The binder covers a patch of the cell division protein ZapA from Thioalkalivibrio where N-terminal strands lie beside a helix, presenting small hydrophobic side chains among polar and charged ones. All structures and effects described here come from computation, and none from experiment.

Target sequence: MEYLPYRYTSGSGEQLTFEFALHPETDSAVRVQQLLDRVLTTVDHEVAVLGDTCNGDLLQALAMALAVRTEMIPADGEMTRGLARDVVERALRALPEARHEMTGPVGHA

Starting minibinder, 90 residues: NKLLFKFSKFGLPELYEEVLAMIEEIKEDVEDEVNIQVLELFEKELKKAAKKNKSDKEKKKEILEIVEILIDFLERKLPDNPVVIAYLYQ

The two are predicted to dock like this:
């Protein structure tokens, strides 16, 4: 089983660390890492600009973004929706093992 | 990007060796386990690209794409590391 280690640090200094299971047919784990990090930081930036954002609205928007991107795949619809469900399930399986920390000065390595 | 342009000038054997040497030098100065593990993932992806049964031109293109992603990672996750700063901004 291939894993992507990933740590995200919020603007408040909260740190979340995950070990995400990668799909067996992943083409580029480093591209997955890059996209994940850019999406999360972009979303956090926009949420800060917009102000108070309900967590449920945010989760719904992210899920709908996945659905839109899934529909853009030029392949059989039932197959692409199955893939979308599979990668979501794999990602959510990492959550029970996620580590939560509050850190001091973060730029030391 | 200045570092990416510098790497683009190497032929394939030298490109692979130079990028790996940079990653190893950075890893020696990094204490964070997660960042070390991601750097090792980059090494794995580079080795895989170098071993493909493709032309040197195609392999070099693929390796440079991985390097571009690596530079983005260094800028976002290791911006204060002195070895990274030396590579990116000298």
């Amino acid at each position: 089983m291939e894993y992507l280690p990933y740590r995200y640090t919020s603007g408040s200094g909260e740190q979340l660390t995950f070990e995400f299971a990668l799909h067996p047919e992943t083409d580029s784990a480093v591209r997955v890492q890059q996209l994940l990090d850019r999406v999360l930081t972009t979303v956090d930036h926009e949420v800060a600009v917009l102000g108070d954002t309900c967590n449920g609205d945010l989760l719904q928007a992210l899920a709908m973004a996945l659905a839109v991107r899934t529909e853009m795949i030029p392949a059989d619809g039932e197959m692409t929706r199955g893939l979308a469900r599979d990668v979501v399930e794999r990602a959510l399986r990492a959550l029970p093992e996620a580590r939560h920390e509050m850190t001091g000065p973060v730029g030391h390595a | 990007n200045k570092l990416l342009f510098k790497f683009s000038k190497f032929g394939l054997p030298e490109l692979y060796e130079e990028v790996l040497a940079m990653i190893e030098e950075i890893k020696e100065d990094v204490e964070d386990e997660v960042n070390i593990q991601v750097l090792e993932l980059f090494e794995k992806e580079l080795k895989k690209a170098a071993k493909k049964n493709k032309s040197d031109k195609e392999k070099k293109k693929e390796i440079l794409e991985i390097v571009e992603i690596l530079i983005d990672f260094l800028e976002r996750k290791l911006p204060d590391n002195p070895v990274v700063i030396a590579y990116l901004y000298q």

Substitutions always name binder residues. Each mutant is made from, and compared with, the working design, meaning the best one so far.

The first mutant combines F42V and R76E. F42, in binder helix 3, rests on target V30; R76, in helix 4, forms a salt bridge with target D37 and contacts R38 and T41. The predicted bottom line is much poorer binding. No reliable complex emerges. Glutamate may repel target D37, and valine may leave a gap over V30.

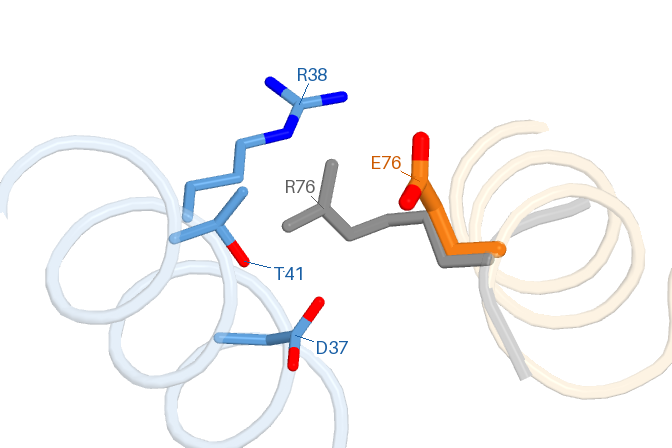
R76E beside target D37, R38 and T41, with the old side chain gray, the new one orange and target residues blue. Dashes in these pictures mark polar contacts in a single prediction; the text follows the consensus of the predictions, so the two can differ.

L41F and K44H alter a leucine lying against target A29 and V30 and a lysine paired with target E2. Against the working design, the modelled hold is far looser. F41 adds contacts with target L4 and P5, while H44 keeps only a hydrogen bond to E2. Binder V34 and R76 lose contacts, so the larger ring may disturb the fit, though the lost salt bridge could matter too.

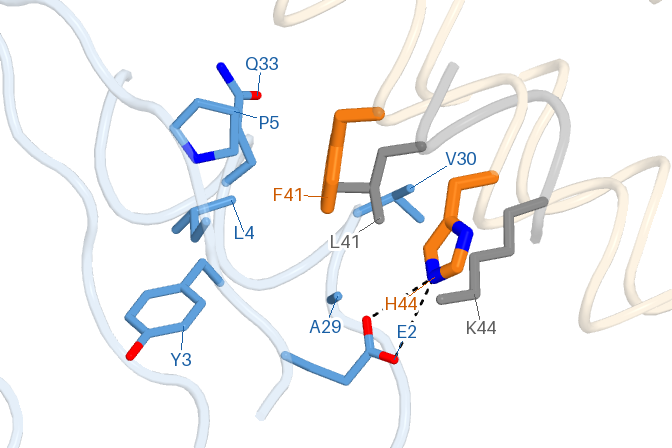
L41F and K44H with target E2, L4, P5, A29 and V30.

D72H and R76N replace the aspartate that engages target Q34 and R38 and the arginine paired with target D37. If they were made, binding would probably be severely compromised. The binder cannot be placed with confidence, plausibly because two neighbouring salt bridges go at once.

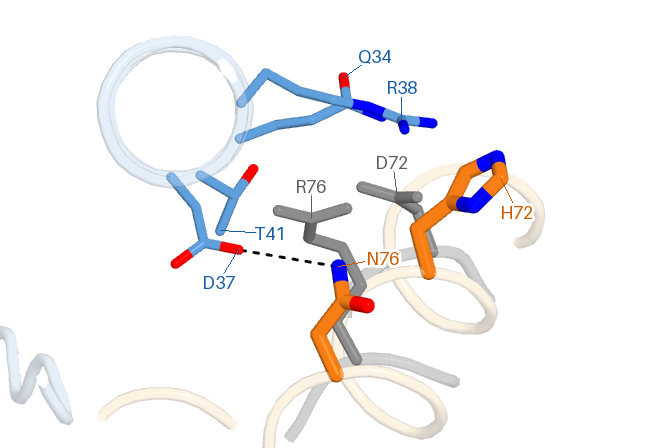
D72H and R76N with target Q34, D37, R38 and T41.

D72N neutralizes that same aspartate, and K77R replaces a lysine bonded to target D37 and the R7 backbone. The computed result is poorer binding. N72 only grazes target Q34 and R38, whereas R77 retains the lysine's bonds and adds one to target Y6. This suggests that the cost lies at binder position 72.

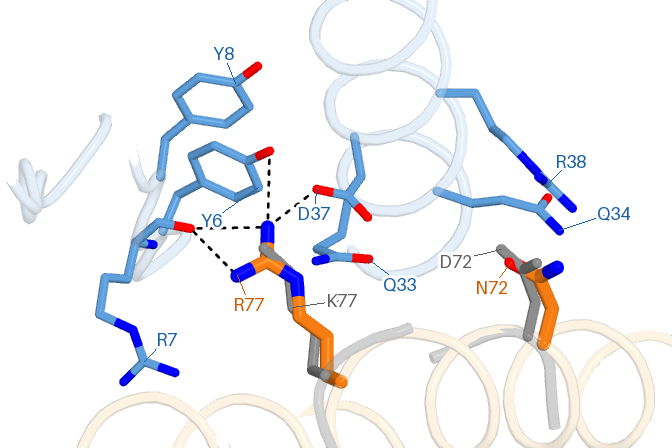
D72N and K77R with target Y6, R7, Q34, D37 and R38.

D72N next comes with R76D, changing the partners of target R38 and D37, respectively. The predicted grip is much weaker than the working design's. No dependable binding arrangement is found; besides removing two salt bridges, the pair probably sets a negative charge against target D37.

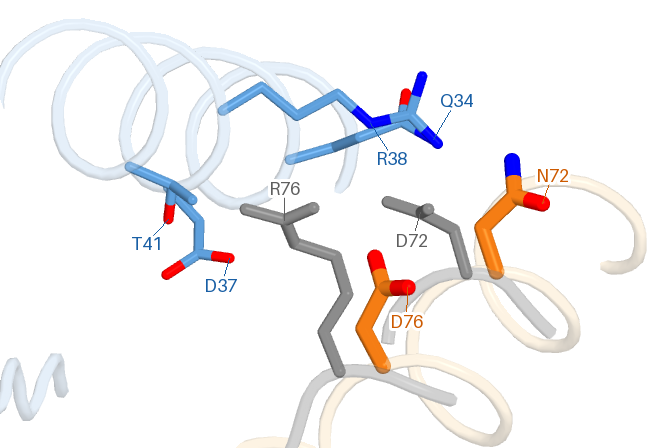
D72N and R76D with target Q34, D37, R38 and T41.

D72N alone keeps the shape of the side chain facing target Q34 and R38 but removes its charge. Binding would be expected to suffer. Both the hydrogen bond and the salt bridge disappear, and binder R76 loses some contacts. The carboxylate itself therefore seems important.

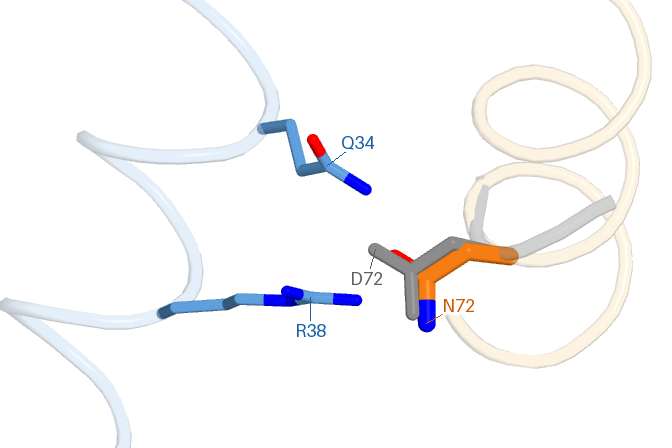
D72N with target Q34 and R38.

F42W and E45Q change two residues that sit against target V30. The prediction is far poorer binding. With no trustworthy complex to inspect, crowding by tryptophan is a reasonable guess, but the two effects cannot be separated.

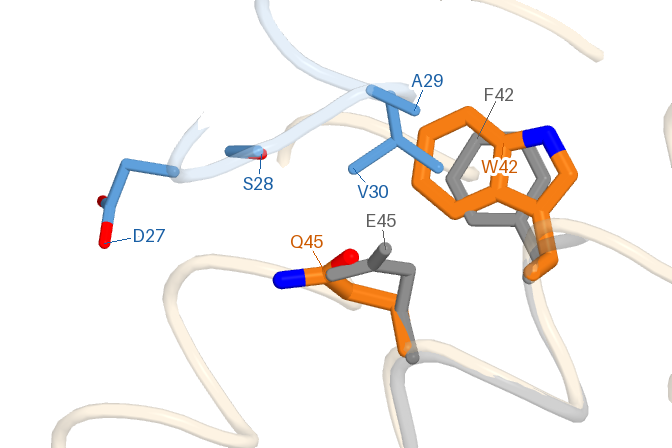
F42W and E45Q with target D27, S28, A29 and V30.

V34E and F73K put charges in place of a valine nestled against target P5, Y6 and R7 and a phenylalanine just brushing target Q33. Relative to the working design, the computed hold is much looser. The model settles on no convincing placement, perhaps because either charge would be costly to bury.

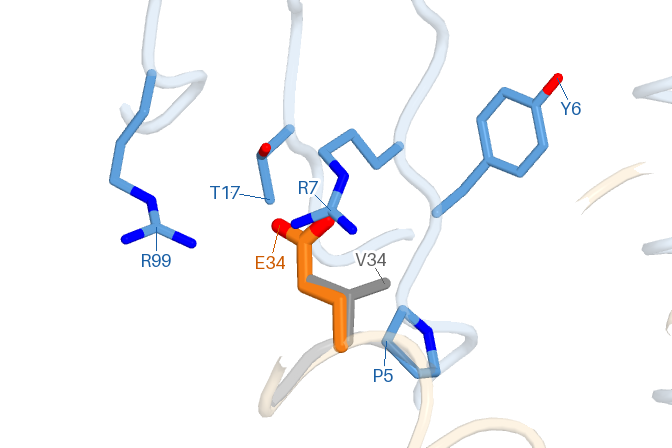
V34E with target P5, Y6 and R7.

R76H and K77S replace both basic residues paired with target D37. These substitutions would probably impair binding greatly. H76 scarcely reaches target D37 and S77 makes no lasting contact. A new salt bridge from binder K48 to target E2 apparently cannot compensate.

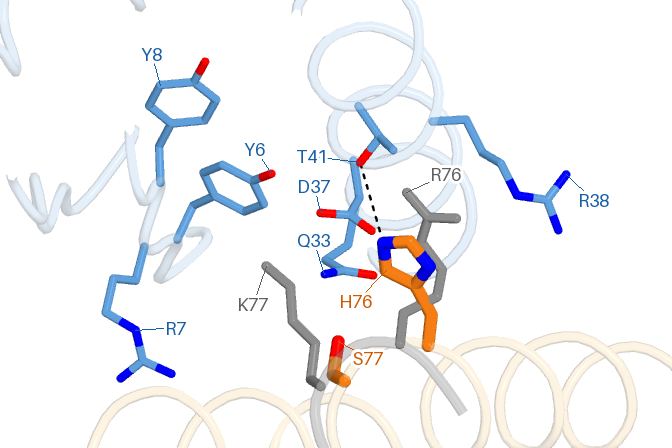
R76H and K77S with target R7, D37, R38 and T41.

E45A trims a glutamate resting on target V30. On balance, predicted binding is about the same. Alanine still touches target V30, and binder V38 gains a contact with target Q33, so the charge appears dispensable in this design. The substitution is not carried forward.

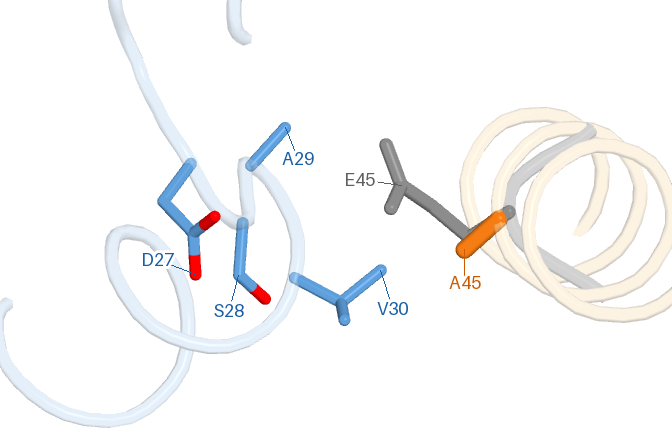
E45A with target D27, S28, A29 and V30.

L41I and R76N change the leucine over target A29 and V30 and the arginine reaching target D37. The modelled hold is looser than the working design's. I41 shifts to target L4 and P5, and N76 hardly meets D37. The missing salt bridge is a likely contributor.

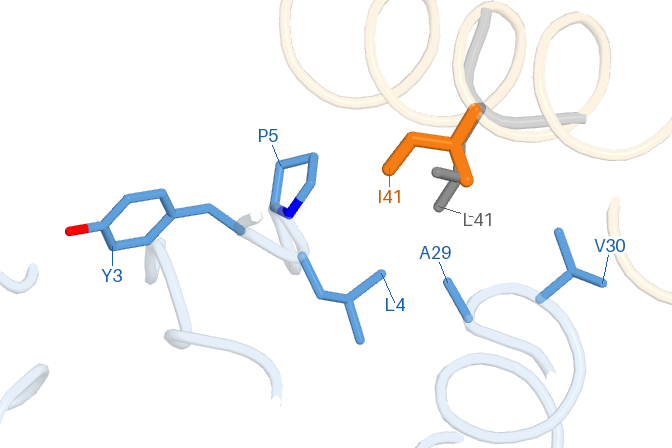
L41I with target L4, P5, A29 and V30.

V30I enlarges the binder's own V30, a loop residue with no persistent target contact. If it were made, binding would probably improve. Isoleucine has no persistent contact either, so the contacts do not explain the gain. V30I joins the working design.

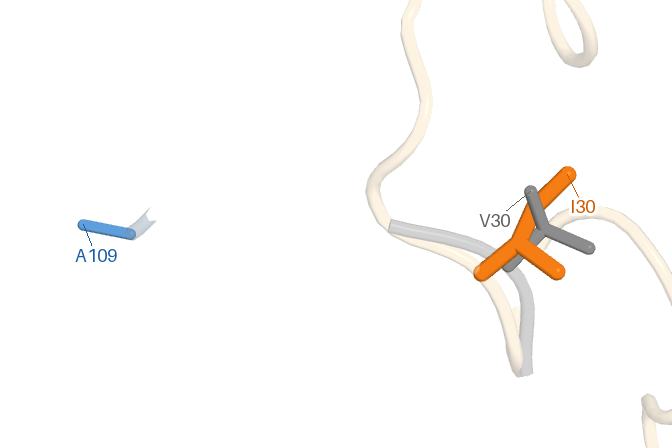
Binder V30I with target A109.

R76N is now made alone, shortening the side chain that meets target D37, R38 and T41. The computed verdict is much poorer binding. Asparagine only skims target D37, which argues that arginine's reach and charge matter. The loss was milder alongside L41I, but that comparison used a different working design.

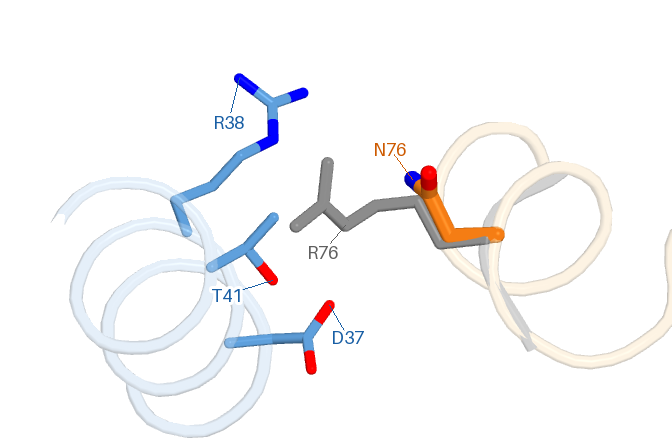
R76N with target D37, R38 and T41.

Q37R and K77R replace a glutamine lying on target P5 and the lysine bonded to target D37 and the R7 backbone. Judged against the working design, the predicted hold is firmer. Binder R37 stays on target P5 and gains a salt bridge to E19. R77 keeps the lysine's bonds and adds a hydrogen bond to target Y6, despite the like charge of nearby R7, while binder R76 shifts from target T41 toward Q33. Either arginine could supply the gain, and both are carried forward.

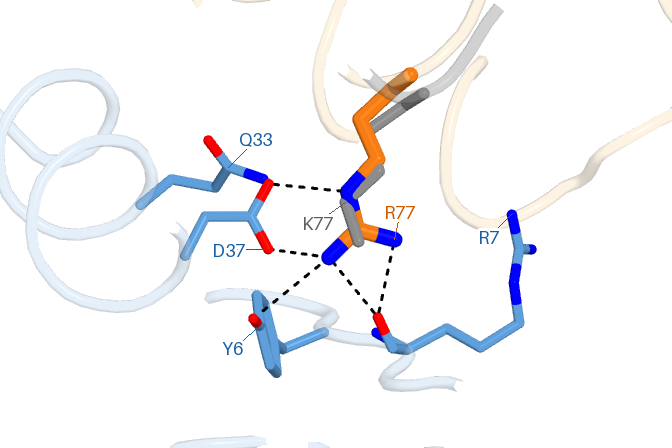
K77R with target Y6, R7, Q33 and D37.

N35S and R77H alter an asparagine at the edge of target R7 and the arginine linking target Y6, R7 and D37. Binding would likely be compromised. S35 remains marginal. H77 hydrogen-bonds to target Q33 and D37, but neither it nor binder R76 now forms a salt bridge with D37, which may account for the decline.

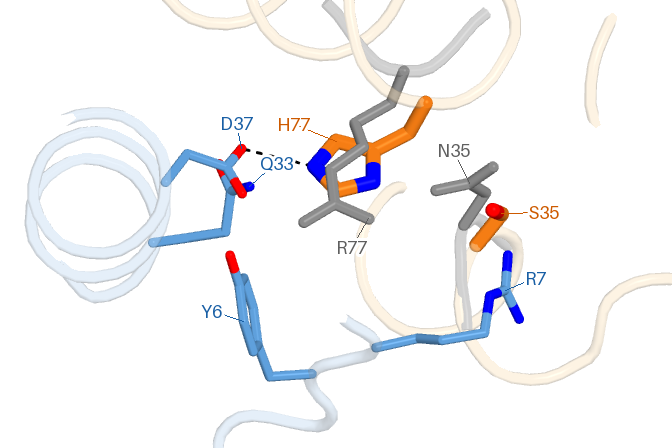
N35S and R77H with target Y6, R7, Q33 and D37.

F73H swaps a ring that, in the current working design, lies against target Q33. The modelled outcome is far poorer binding. Histidine makes only glancing contact there, binder R76 loses its hydrogen bond to target Q33, and binder V34 leaves target P5. The larger, nonpolar ring may help seat both binder helices.

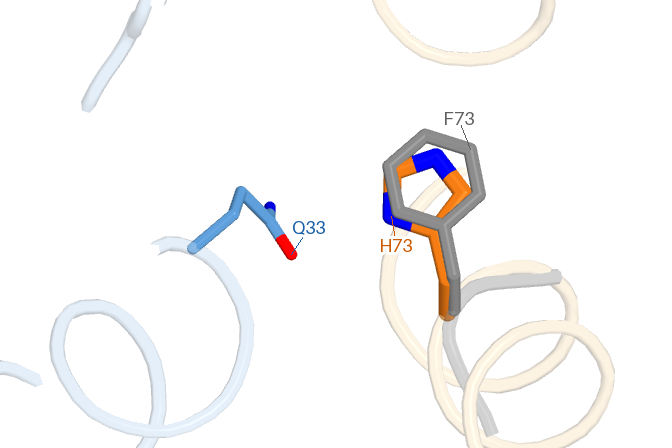
F73H with target Q33.

E45S and R76H replace a glutamate now hydrogen-bonded to target S28 and the A29 and V30 backbone, and an arginine engaging target Q33, Q34 and D37. The expected hold is far looser than the working design's. Both new side chains make only faint contact. Losing R76 fits the earlier pattern, though losing E45's bonds at the start of the target helix may add to the cost.

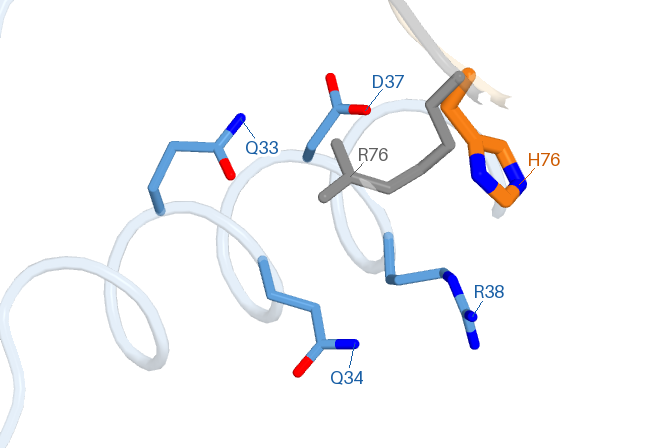
R76H with target Q33, Q34, D37 and R38.

The best design overall carries V30I, Q37R and K77R, and is predicted to bind far better than the starting one, with a confidently modelled interface.

Final sequence: NKLLFKFSKFGLPELYEEVLAMIEEIKEDIEDEVNIRVLELFEKELKKAAKKNKSDKEKKKEILEIVEILIDFLERRLPDNPVVIAYLYQ

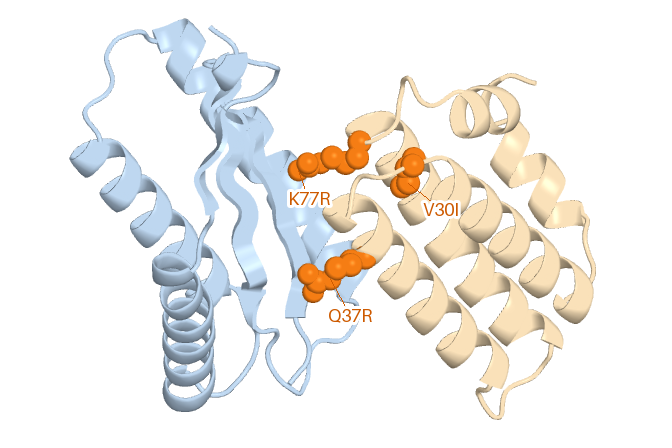
The final complex, with the target pale blue, the binder pale orange and the side chains changed by V30I, Q37R and K77R as orange spheres.

The predictions favor a binder that matches the charges on the target helix: a carboxylate at binder position 72 for target Q34 and R38, and long basic side chains at binder 76 and 77 for target D37. Beside these, they favor phenylalanine at binder 73 against target Q33. The evidence is most direct for D72, F73 and R76, each of which is changed alone.

Elsewhere, the favored design keeps hydrophobic binder V34 on target P5 to R7, and binder F42 and I69 on target V30. Binder D32, R37 and K44 pair with target R7, E19 and E2, respectively, although their separate contributions are untested. Isoleucine is preferred to valine at binder 30 for reasons the contacts leave open, and binder 45 tolerates alanine, at least in the starting design. The predictions argue against neutralizing D72, shortening R76 or reversing its charge, and making F73 polar. On the weaker evidence of paired substitutions, they also discourage a charge at binder 34, bulkier rings at 41 or 42, valine at 42, and short side chains at 77.